The starting design was a 79-residue helical minibinder set against YdfG, a bacterial NADP-dependent 3-hydroxy acid dehydrogenase. Every structure and binding effect described here was predicted by computation, not measured.

Target sequence: MSLENKVVAVTGASSGIGEAIARELANSGCNVMLAARREERLKSLAQELGDKVAYHVTDVTDAQQVQAMAKAALERFGKVDVLINNAGIMPVSPLIDLKVDDWNKAIDINIRGVLHGIAAVLPHMLDSGSGHIINIGSIASLQALPNFAVYCGTKFAVRAISESLRKETLGKVRVTIIYPGAVESELAEVSNDEKTSSQISESFSHISPTAISRAVRYAIDQPPEVAVSEIVVRPSDQEL

Starting binder sequence: SRVRREILAALQYFKETTARLAREGELDLRRLMAVYNEAMRRLLKILREHPEYEKLIKAVYFVIFDLHVTNEERIRAAQ

Modelled complex:
């Protein structure tokens, strides 16, 4: 199947997995709307990727901004074939630390941000009789561990929302959730010491963000009657 | 830096301890959780003392999460 001229909107597009997805799909001939909070990173990425890529400064916690992003994609490209809900944050602390503001922020971004994305595109996709919503979950959608309570809770919620949405839209809108494991780009972004970053990367199992972008491309690049519902993407060498 | 070495040491502790227990036939769900909790305790202590390393520590947290999931799956599959 050809990805040429599909229109894809990506939230959280300015770094990490979102950036890798945007690059993968632009390089495959898609028109891409990049949505994220940081204009300078969005503008730079759109300039690099060319005329088929546009951007919209978007805070996913604000439903009106997400609606405006989807409207901008419709005005620029004429349709939205695929929405990728990728924006997210990962709070980590024992619950007793009572970091309530972090909890609220994670709920707003990880849950409400997904719902705002769905709200922005689902009517258009149902009216057209086709569409694809891809949610970036996590292995934290599948298990809960100490210190990750809120993160896991939000990723379990995204899994539940995805399954319910899939059942409501059978035959019209495909729904995919991707469950990444540990992804390398987060380690590279946080270290100013290349030797230390390389030592961490070489010592421990993790995957490139391009492993996720290829999974996204694979899910999109199916015949329209084929839905890839769930993909778990984890390092292959996690033997011990 | 010393802080970066401590962060790496916590992750290495998890990886090496779970691997050793597995080789010895002693890795069960209780011991896996104990090793997880000790590694997380070390990293949370570093985070409290050196919040400038928050992003790196969070990335390492999730590597440990992922490794724990793998070890748990193997323990359950062997039962």
């Amino acid at each position: 199947m050809s990805l040429e001229n599909k229109v894809v909107a990506v939230t959280g597009a300015s770094s990490g997995i979102g950036e890798a997805i945007a690059r993968e799909l632009a390089n495959s001939g898609c028109n891409v709307m990049l949505a994220a909070r940081r204009e300078e990173r969005l503008k730079s990425l759109a300039q690099e990727l060319g005329d088929k890529v546009a951007y919209h400064v978007t805070d996913v916690t604000d439903a009106q901004q997400v609606q405006a992003m989807a409207k901008a994609a419709l005005e620029r490209f004429g349709k939205v074939d695929v929405l990728i809900n990728n924006a997210g944050i990962m709070p980590v602390s024992p619950l007793i630390d009572l970091k309530v503001d972090d909890w609220n922020k994670a709920i707003d971004i990880n849950i409400r941000g997904v719902l705002h994305g769905i709200a922005a595109v689902l009517p258009h996709m149902l009216d057209s009789g086709s569409g694809h919503i891809i949610n970036i979950g996590s292995i934290a959608s599948l298990q809960a561990l100490p210190n990750f309570a809120v993160y896991c809770g939000t990723k379990f919620a995204v899994r539940a929302i995805s399954e319910s949405l899939r059942k409501e839209t059978l035959g019209k809108v495909r729904v995919t959730i991707i469950y990444p494991g540990a992804v390398e780009s987060e380690l590279a972004e946080v270290s100013n010491d290349e030797k230390t970053s390389s030592q961490i990367s070489e010592s421990f199992s993790h995957i490139s963000p391009t492993a996720i972008s290829r999974a996204v491309r694979y899910a999109i690049d199916q015949p329209p009657e084929v839905a890839v519902s769930e993909i778990v993407v984890r390092p292959s060498d996690q033997e011990l | 830096s010393r802080v970066r070495r401590e962060i790496l040491a916590a992750l290495q502790y998890f990886k090496e301890t779970t691997a050793r227990l597995a080789r010895e036939g002693e890795l069960d769900l209780r011991r896996l959780m104990a090793v997880y909790n000790e590694a997380m305790r070390r990293l949370l202590k570093i985070l409290r003392e050196h919040p400038e390393y928050e992003k790196l520590i969070k990335a390492v947290y999730f590597v440990i999460f992922d490794l724990h999931v793998t070890n748990e799956e193997r323990i359950r599959a062997a039962q």

The binder's third helix lay along the site, with Phe62 and Phe65 against a largely nonpolar target surface and Asp66 and Glu73 paired with target Arg234. Helix 2 covered the target loops around Pro94 and Pro146, while helix 1 rested on target Thr196, Ile200 and Phe204. Throughout, residues numbered 90 or above belong to the target and the rest to the binder.

## Variant 1: Leu44Asn

Leu44, on helix 2, had rested against target Pro94. Changing it to asparagine was predicted to be beneficial, and this variant became the working design. Asn44 only grazed target Pro94 and Asn147, while binder Arg74 replaced Leu67 against target Gln238. A small amide may suit this partly polar spot, though such light contacts do not establish the reason.

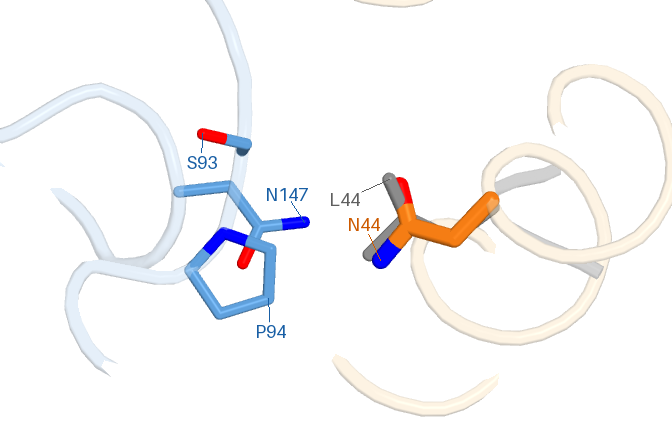
Leu44Asn beside target Pro94 and Asn147, with the old side chain gray, the new one orange and target residues blue. The close-ups each come from a single predicted structure, whose polar contacts are dashed; the text counts only contacts that most of the models share.

## Variant 2: Arg4Glu/Val63Asn

Arg4 on helix 1 had touched target Thr196, and Val63 on helix 3 had touched target Phe204. The double change ranked higher and was carried forward. Both new residues kept those contacts and added hydrogen bonds, Glu4 to target Ser191 and Asn63 to the backbone of target Ser205. Either bond could have helped, and this comparison did not separate them.

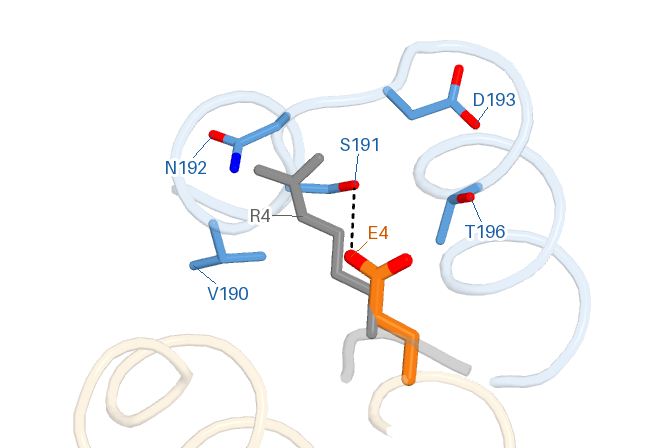
Arg4Glu near target Ser191, Asp193 and Thr196.

## Variant 3: Leu8Asp/Lys55Tyr/Phe62Met

Leu8 had lain against target Ile200 and Lys55 against Val190, while Phe62 sat among Met90, Ile139, Phe148, Gly181 and Ala182. Together the changes were predicted to destabilize the complex, and they were dropped. Asp8 and Tyr55 kept the same neighbors, but Met62 reached only Met90 and Ile139. Losing the ring's broad surface and placing a carboxylate beside nonpolar Ile200 are both plausible costs.

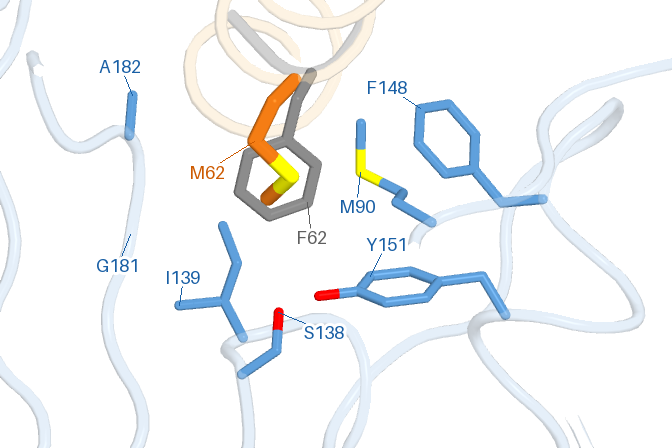
Phe62Met among target Met90, Ile139, Phe148, Gly181 and Ala182.

## Variant 4: Thr70Tyr/Arg74Tyr

Near the end of helix 3, Thr70 had hydrogen-bonded to target Arg234 and Gln238, and Arg74 had leaned on Leu240. With tyrosine at both positions, the variant ranked lower than the working design. Tyr74 still met Leu240, but Tyr70 merely brushed Arg234. Its hydroxyl probably sat too far from the helix to replace threonine's, although removing the charge at position 74 may also have mattered.

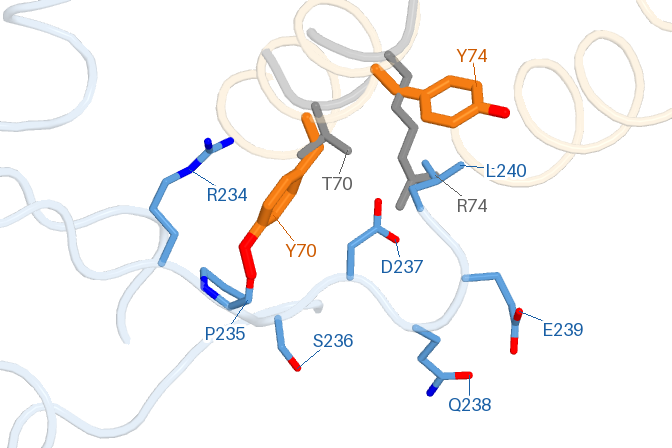
Thr70Tyr/Arg74Tyr alongside target Arg234, Gln238 and Leu240.

## Variant 5: Lys58Ala

Lys58, on helix 3, had lain along target Met90 and hydrogen-bonded to its backbone. Trimming it to alanine was predicted to be deleterious, so lysine stayed. Ala58 scarcely reached Met90, and an added contact between binder Asn63 and target Ser205 evidently did not compensate. The position appears to benefit from a long side chain ending in a hydrogen-bond donor.

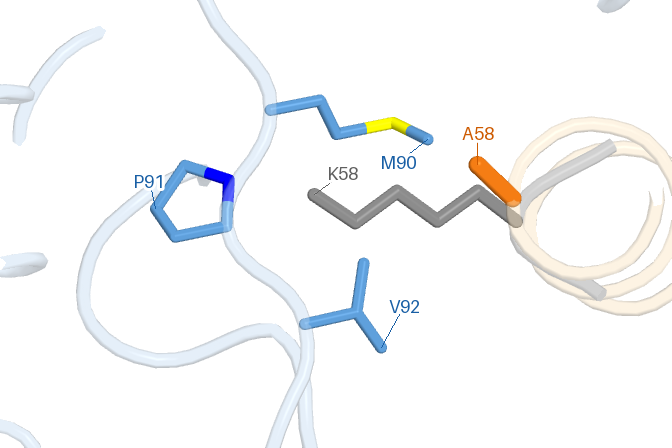
Lys58Ala next to target Met90, Pro91 and Val92.

## Variant 6: Ala19Ser/Asp66Leu/Leu67Ile

Ala19 on helix 1 had skimmed target Leu240, and Leu67 had contacted Gln238. Asp66 had formed a salt bridge with target Arg234 and hydrogen bonds to partners including Gln238 and the Ala182 backbone. This combination ranked lower and was set aside.

Leu66 still fitted against target Ile139, Gly181 and Ala182 but made none of the polar links, and binder Thr70 lost its bond to Arg234. Ser19 and Ile67 made only glancing contacts. The missing carboxylate is the likeliest cause, though it was not tested alone.

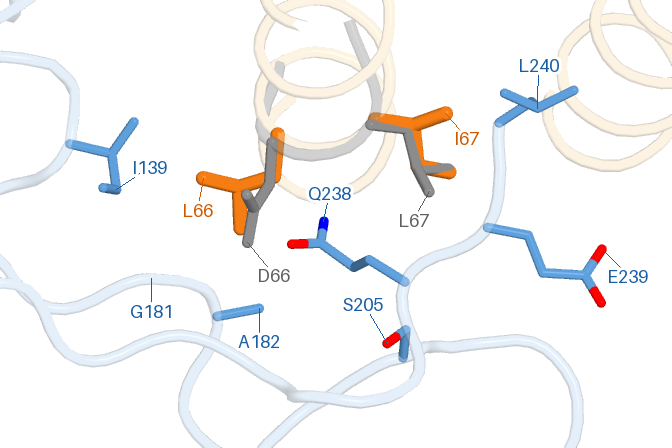
Asp66Leu/Leu67Ile with target Ile139, Ala182 and Gln238.

## Variant 7: Asn63Val

Asn63 had touched target Phe204 and bonded to the Ser205 backbone. Restoring the original valine was predicted to destabilize the complex, and asparagine was retained. Val63 kept the Phe204 contact without the hydrogen bond, and binder Ala59 lost contact with Phe204. This reversal isolated a contribution from Asn63, probably because its amide satisfied a backbone group that valine could not.

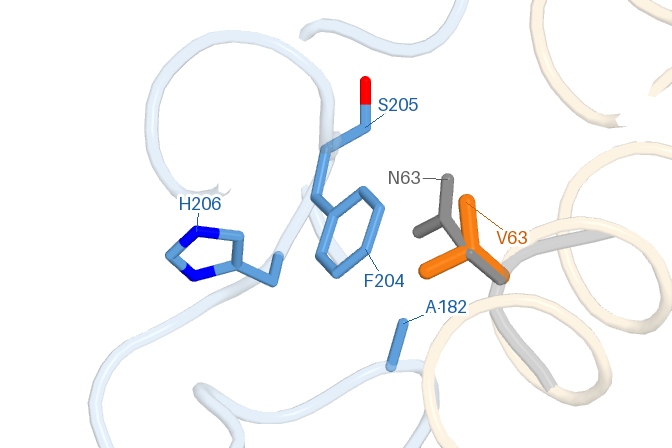
Asn63Val facing target Phe204 and Ser205.

## Variant 8: Leu29Pro/Leu47Gln/Asp66Glu

Leu29 and Leu47, on helix 2, had no consistent target partners, whereas Asp66 linked target Ala182, Arg234 and Gln238. The set was predicted to stabilize the complex, and all three changes entered the working design.

Pro29 remained without a regular partner, but Gln47 hydrogen-bonded to the backbone of target Val92. Glu66 preserved the Arg234 salt bridge and the Ala182 backbone bond and also reached Pro235, while positions 66, 67 and 70 gave up contacts with Gln238. The new Val92 bond or the longer acid could explain the gain, but neither was isolated.

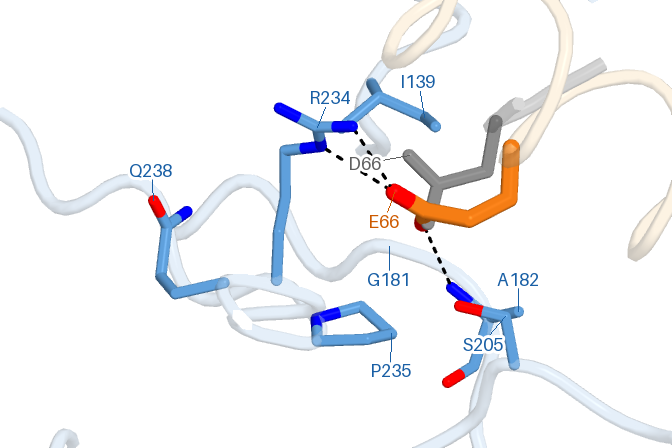
Asp66Glu amid target Ala182, Arg234, Pro235 and Gln238.

## Variant 9: Leu11His

Leu11, on helix 1, had covered target Ser203 and Phe204. Histidine there was predicted to be neutral, leaving the working design unchanged. His11 retained the Phe204 contact, with small gains and losses elsewhere. Its ring may cover Phe204 about as well as leucine does.

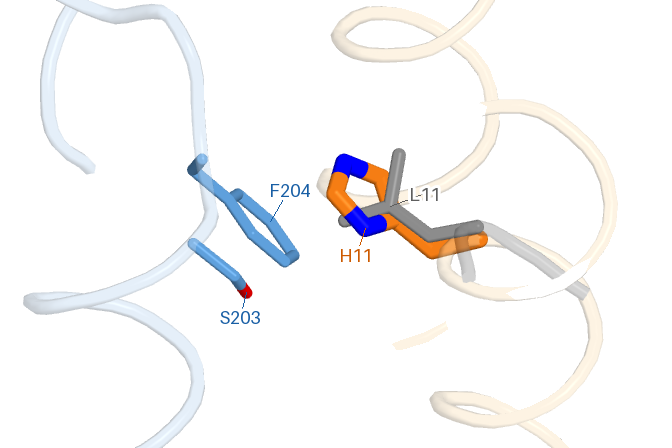
Leu11His beside target Ser203 and Phe204.

## Variant 10: Glu4Asp/Phe65Lys

Glu4 had bonded to target Ser191 and touched Thr196, close to the like charge of Asp193. Phe65 had filled a pocket lined by target Ile139, Ala140, Gln143, Leu145, Phe148 and Cys152. The variant ranked far lower and was discarded.

The binder could not be placed reliably, so no new contacts could be read. Burying a lysine charge in that mostly nonpolar pocket would probably be costly, but a contribution from the shorter Asp4 cannot be excluded.

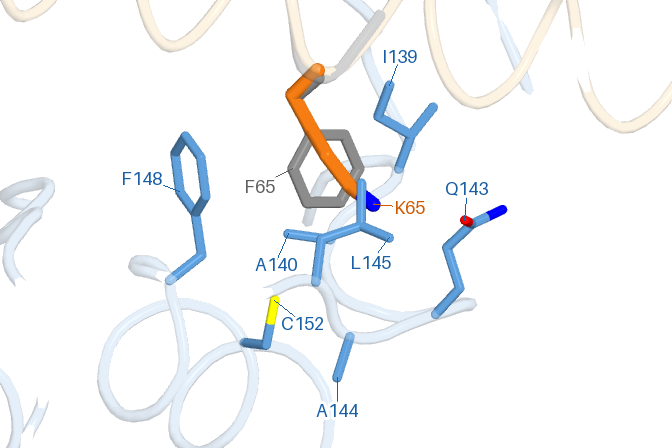
Phe65Lys laid onto the earlier design's pose, with target Ile139, Leu145, Phe148 and Cys152.

## Variant 11: Tyr36Ile

Tyr36, on helix 2, had lain across target Leu145 and Pro146 and hydrogen-bonded to the Pro146 backbone. Isoleucine was predicted to be strongly deleterious and was not kept. It made only faint contact with Leu145, and a new bond from binder His68 to target Gln143 did not offset the loss. A short, branched side chain apparently could supply neither the ring's coverage nor the hydroxyl's bond.

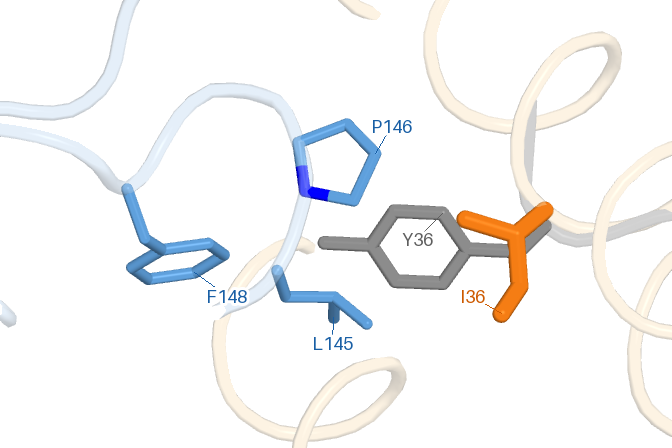
Tyr36Ile by target Leu145, Pro146 and Phe148.

## Variant 12: Gln47Asn/Glu66Asp/Val69Thr

Gln47 had bonded to the target Val92 backbone, Glu66 had engaged Ile139, Ala182, Arg234 and Pro235, and Val69 had rested on Arg234. These substitutions ranked far below the working design, which stood.

Asn47 lost the Val92 bond. Asp66 kept the salt bridge and regained Gln238 but no longer met Pro235, while Thr69 touched Gln143 and bonded to Arg234. Binder Leu8 also came away from target Phe204. Shorter reach at positions 47 and 66 may have contributed, but the contacts do not fully explain so large a drop.

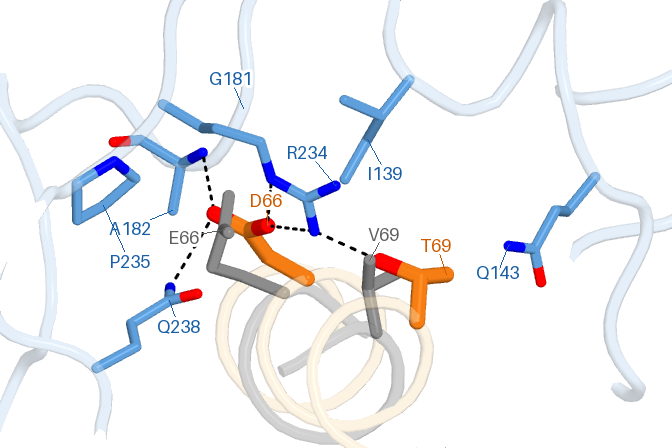
Glu66Asp/Val69Thr near target Gln143, Ala182, Arg234 and Pro235.

## Variant 13: Asn63Val alongside Glu66

In the updated working design, Asn63 had contacted both target Phe204 and Ser205 while keeping its backbone bond. Valine again ranked lower and was not adopted. Val63 touched only Phe204, and binder Leu8 and Val60 lost their contacts with that ring. Seeing the same outcome in two backgrounds strengthened the inference that the Ser205 bond helps seat the binder on this loop.

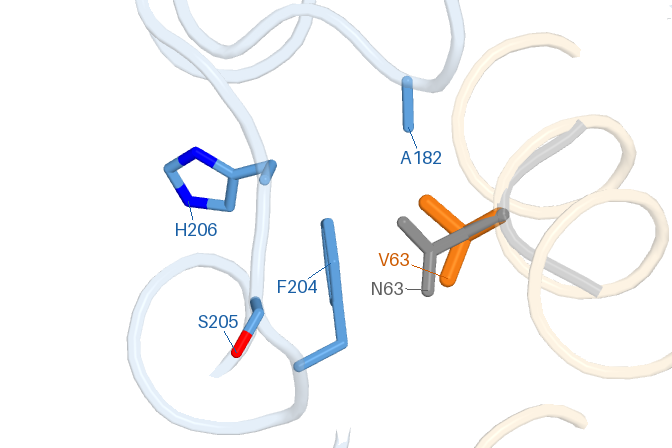
Asn63Val with target Ala182, Phe204, Ser205 and His206.

## Variant 14: Tyr36Met/Thr70Trp

Tyr36 had covered target Leu145 and Pro146 and bonded to the latter's backbone, while Thr70 had bonded to Arg234. The pair was predicted to destabilize the complex, so neither change was kept. Met36 preserved the nonpolar contacts and Trp70 settled against Gln238, but both positions lost their hydrogen bonds. Those losses may have outweighed new links from binder Glu4 to target Thr196 and from binder Arg48 to target Asp97.

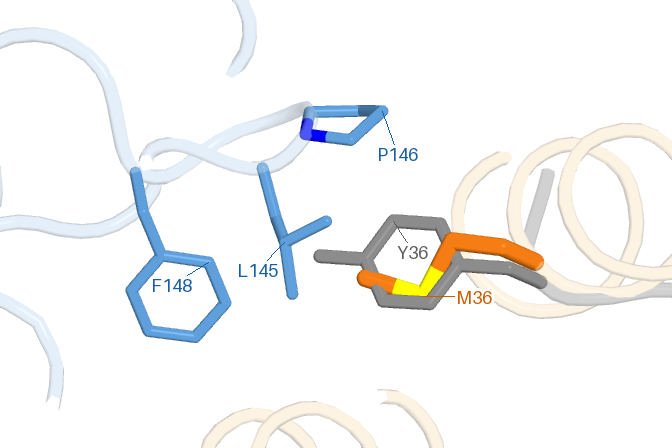
Tyr36Met next to target Leu145, Pro146 and Phe148.

## Variant 15: Phe65Ser

Phe65 had occupied the target pocket around Ile139, Leu145, Phe148 and Cys152. Serine was predicted to destabilize the complex severely, and phenylalanine stayed. The binder shifted, with Ser65 touching target Pro146 and Phe148 and bonding to the Pro146 backbone. Binder Met33, Tyr36 and Met40 lost contacts along that loop, although others formed. The large ring probably both filled the pocket and held the binder in register.

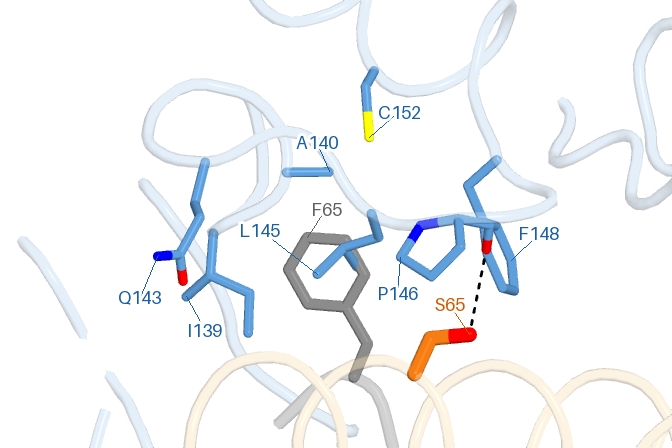
Phe65Ser among target Ile139, Pro146, Phe148 and Cys152.

## The resulting design and what the predictions favor

The best design overall was variant 8, carrying Arg4Glu/Leu29Pro/Leu44Asn/Leu47Gln/Val63Asn/Asp66Glu. It ranked far higher than the start, and its interface was modelled with confidence. In that model, binder Asn44 rested on target Pro94 and hydrogen-bonded to Asn147.

Final binder sequence: SRVEREILAALQYFKETTARLAREGELDPRRLMAVYNEAMRRLNKIQREHPEYEKLIKAVYFNIFELHVTNEERIRAAQ

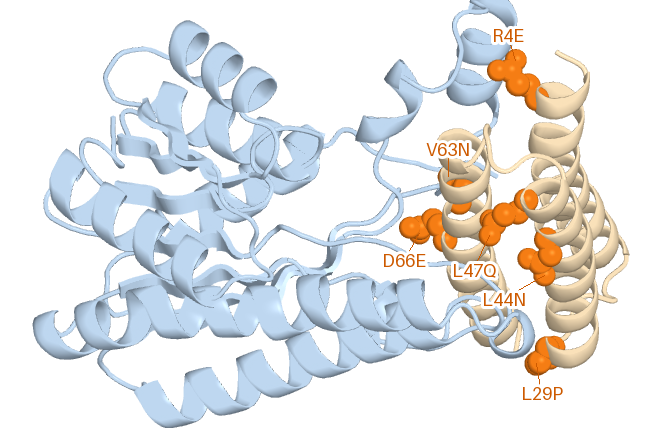
The whole final complex, with the target pale blue, the binder pale orange and side chains that differ from the start as orange spheres.

The predictions favor an aromatic center on the binder: Phe65 in the pocket by target Ile139 and Phe148, and Tyr36 covering and bonding to the Pro146 loop. Phe62 probably belongs with them, though it was changed only in combination.

Around that center, they favor polar side chains able to reach the target backbone, most clearly Lys58 to Met90 and Asn63 to Ser205. Asparagine was also preferred to leucine at position 44. With evidence only from grouped changes, they support Gln47 reaching target Val92, Glu4 reaching Ser191, and Glu66 with a small hydroxyl at position 70 facing Arg234. Position 11 tolerated histidine.

They argue against small or charged residues at position 65, aliphatic replacements for Tyr36, a nonpolar residue at 66, bulky aromatics at 70, and side chains too short or too nonpolar to keep the hydrogen bonds to the target backbone.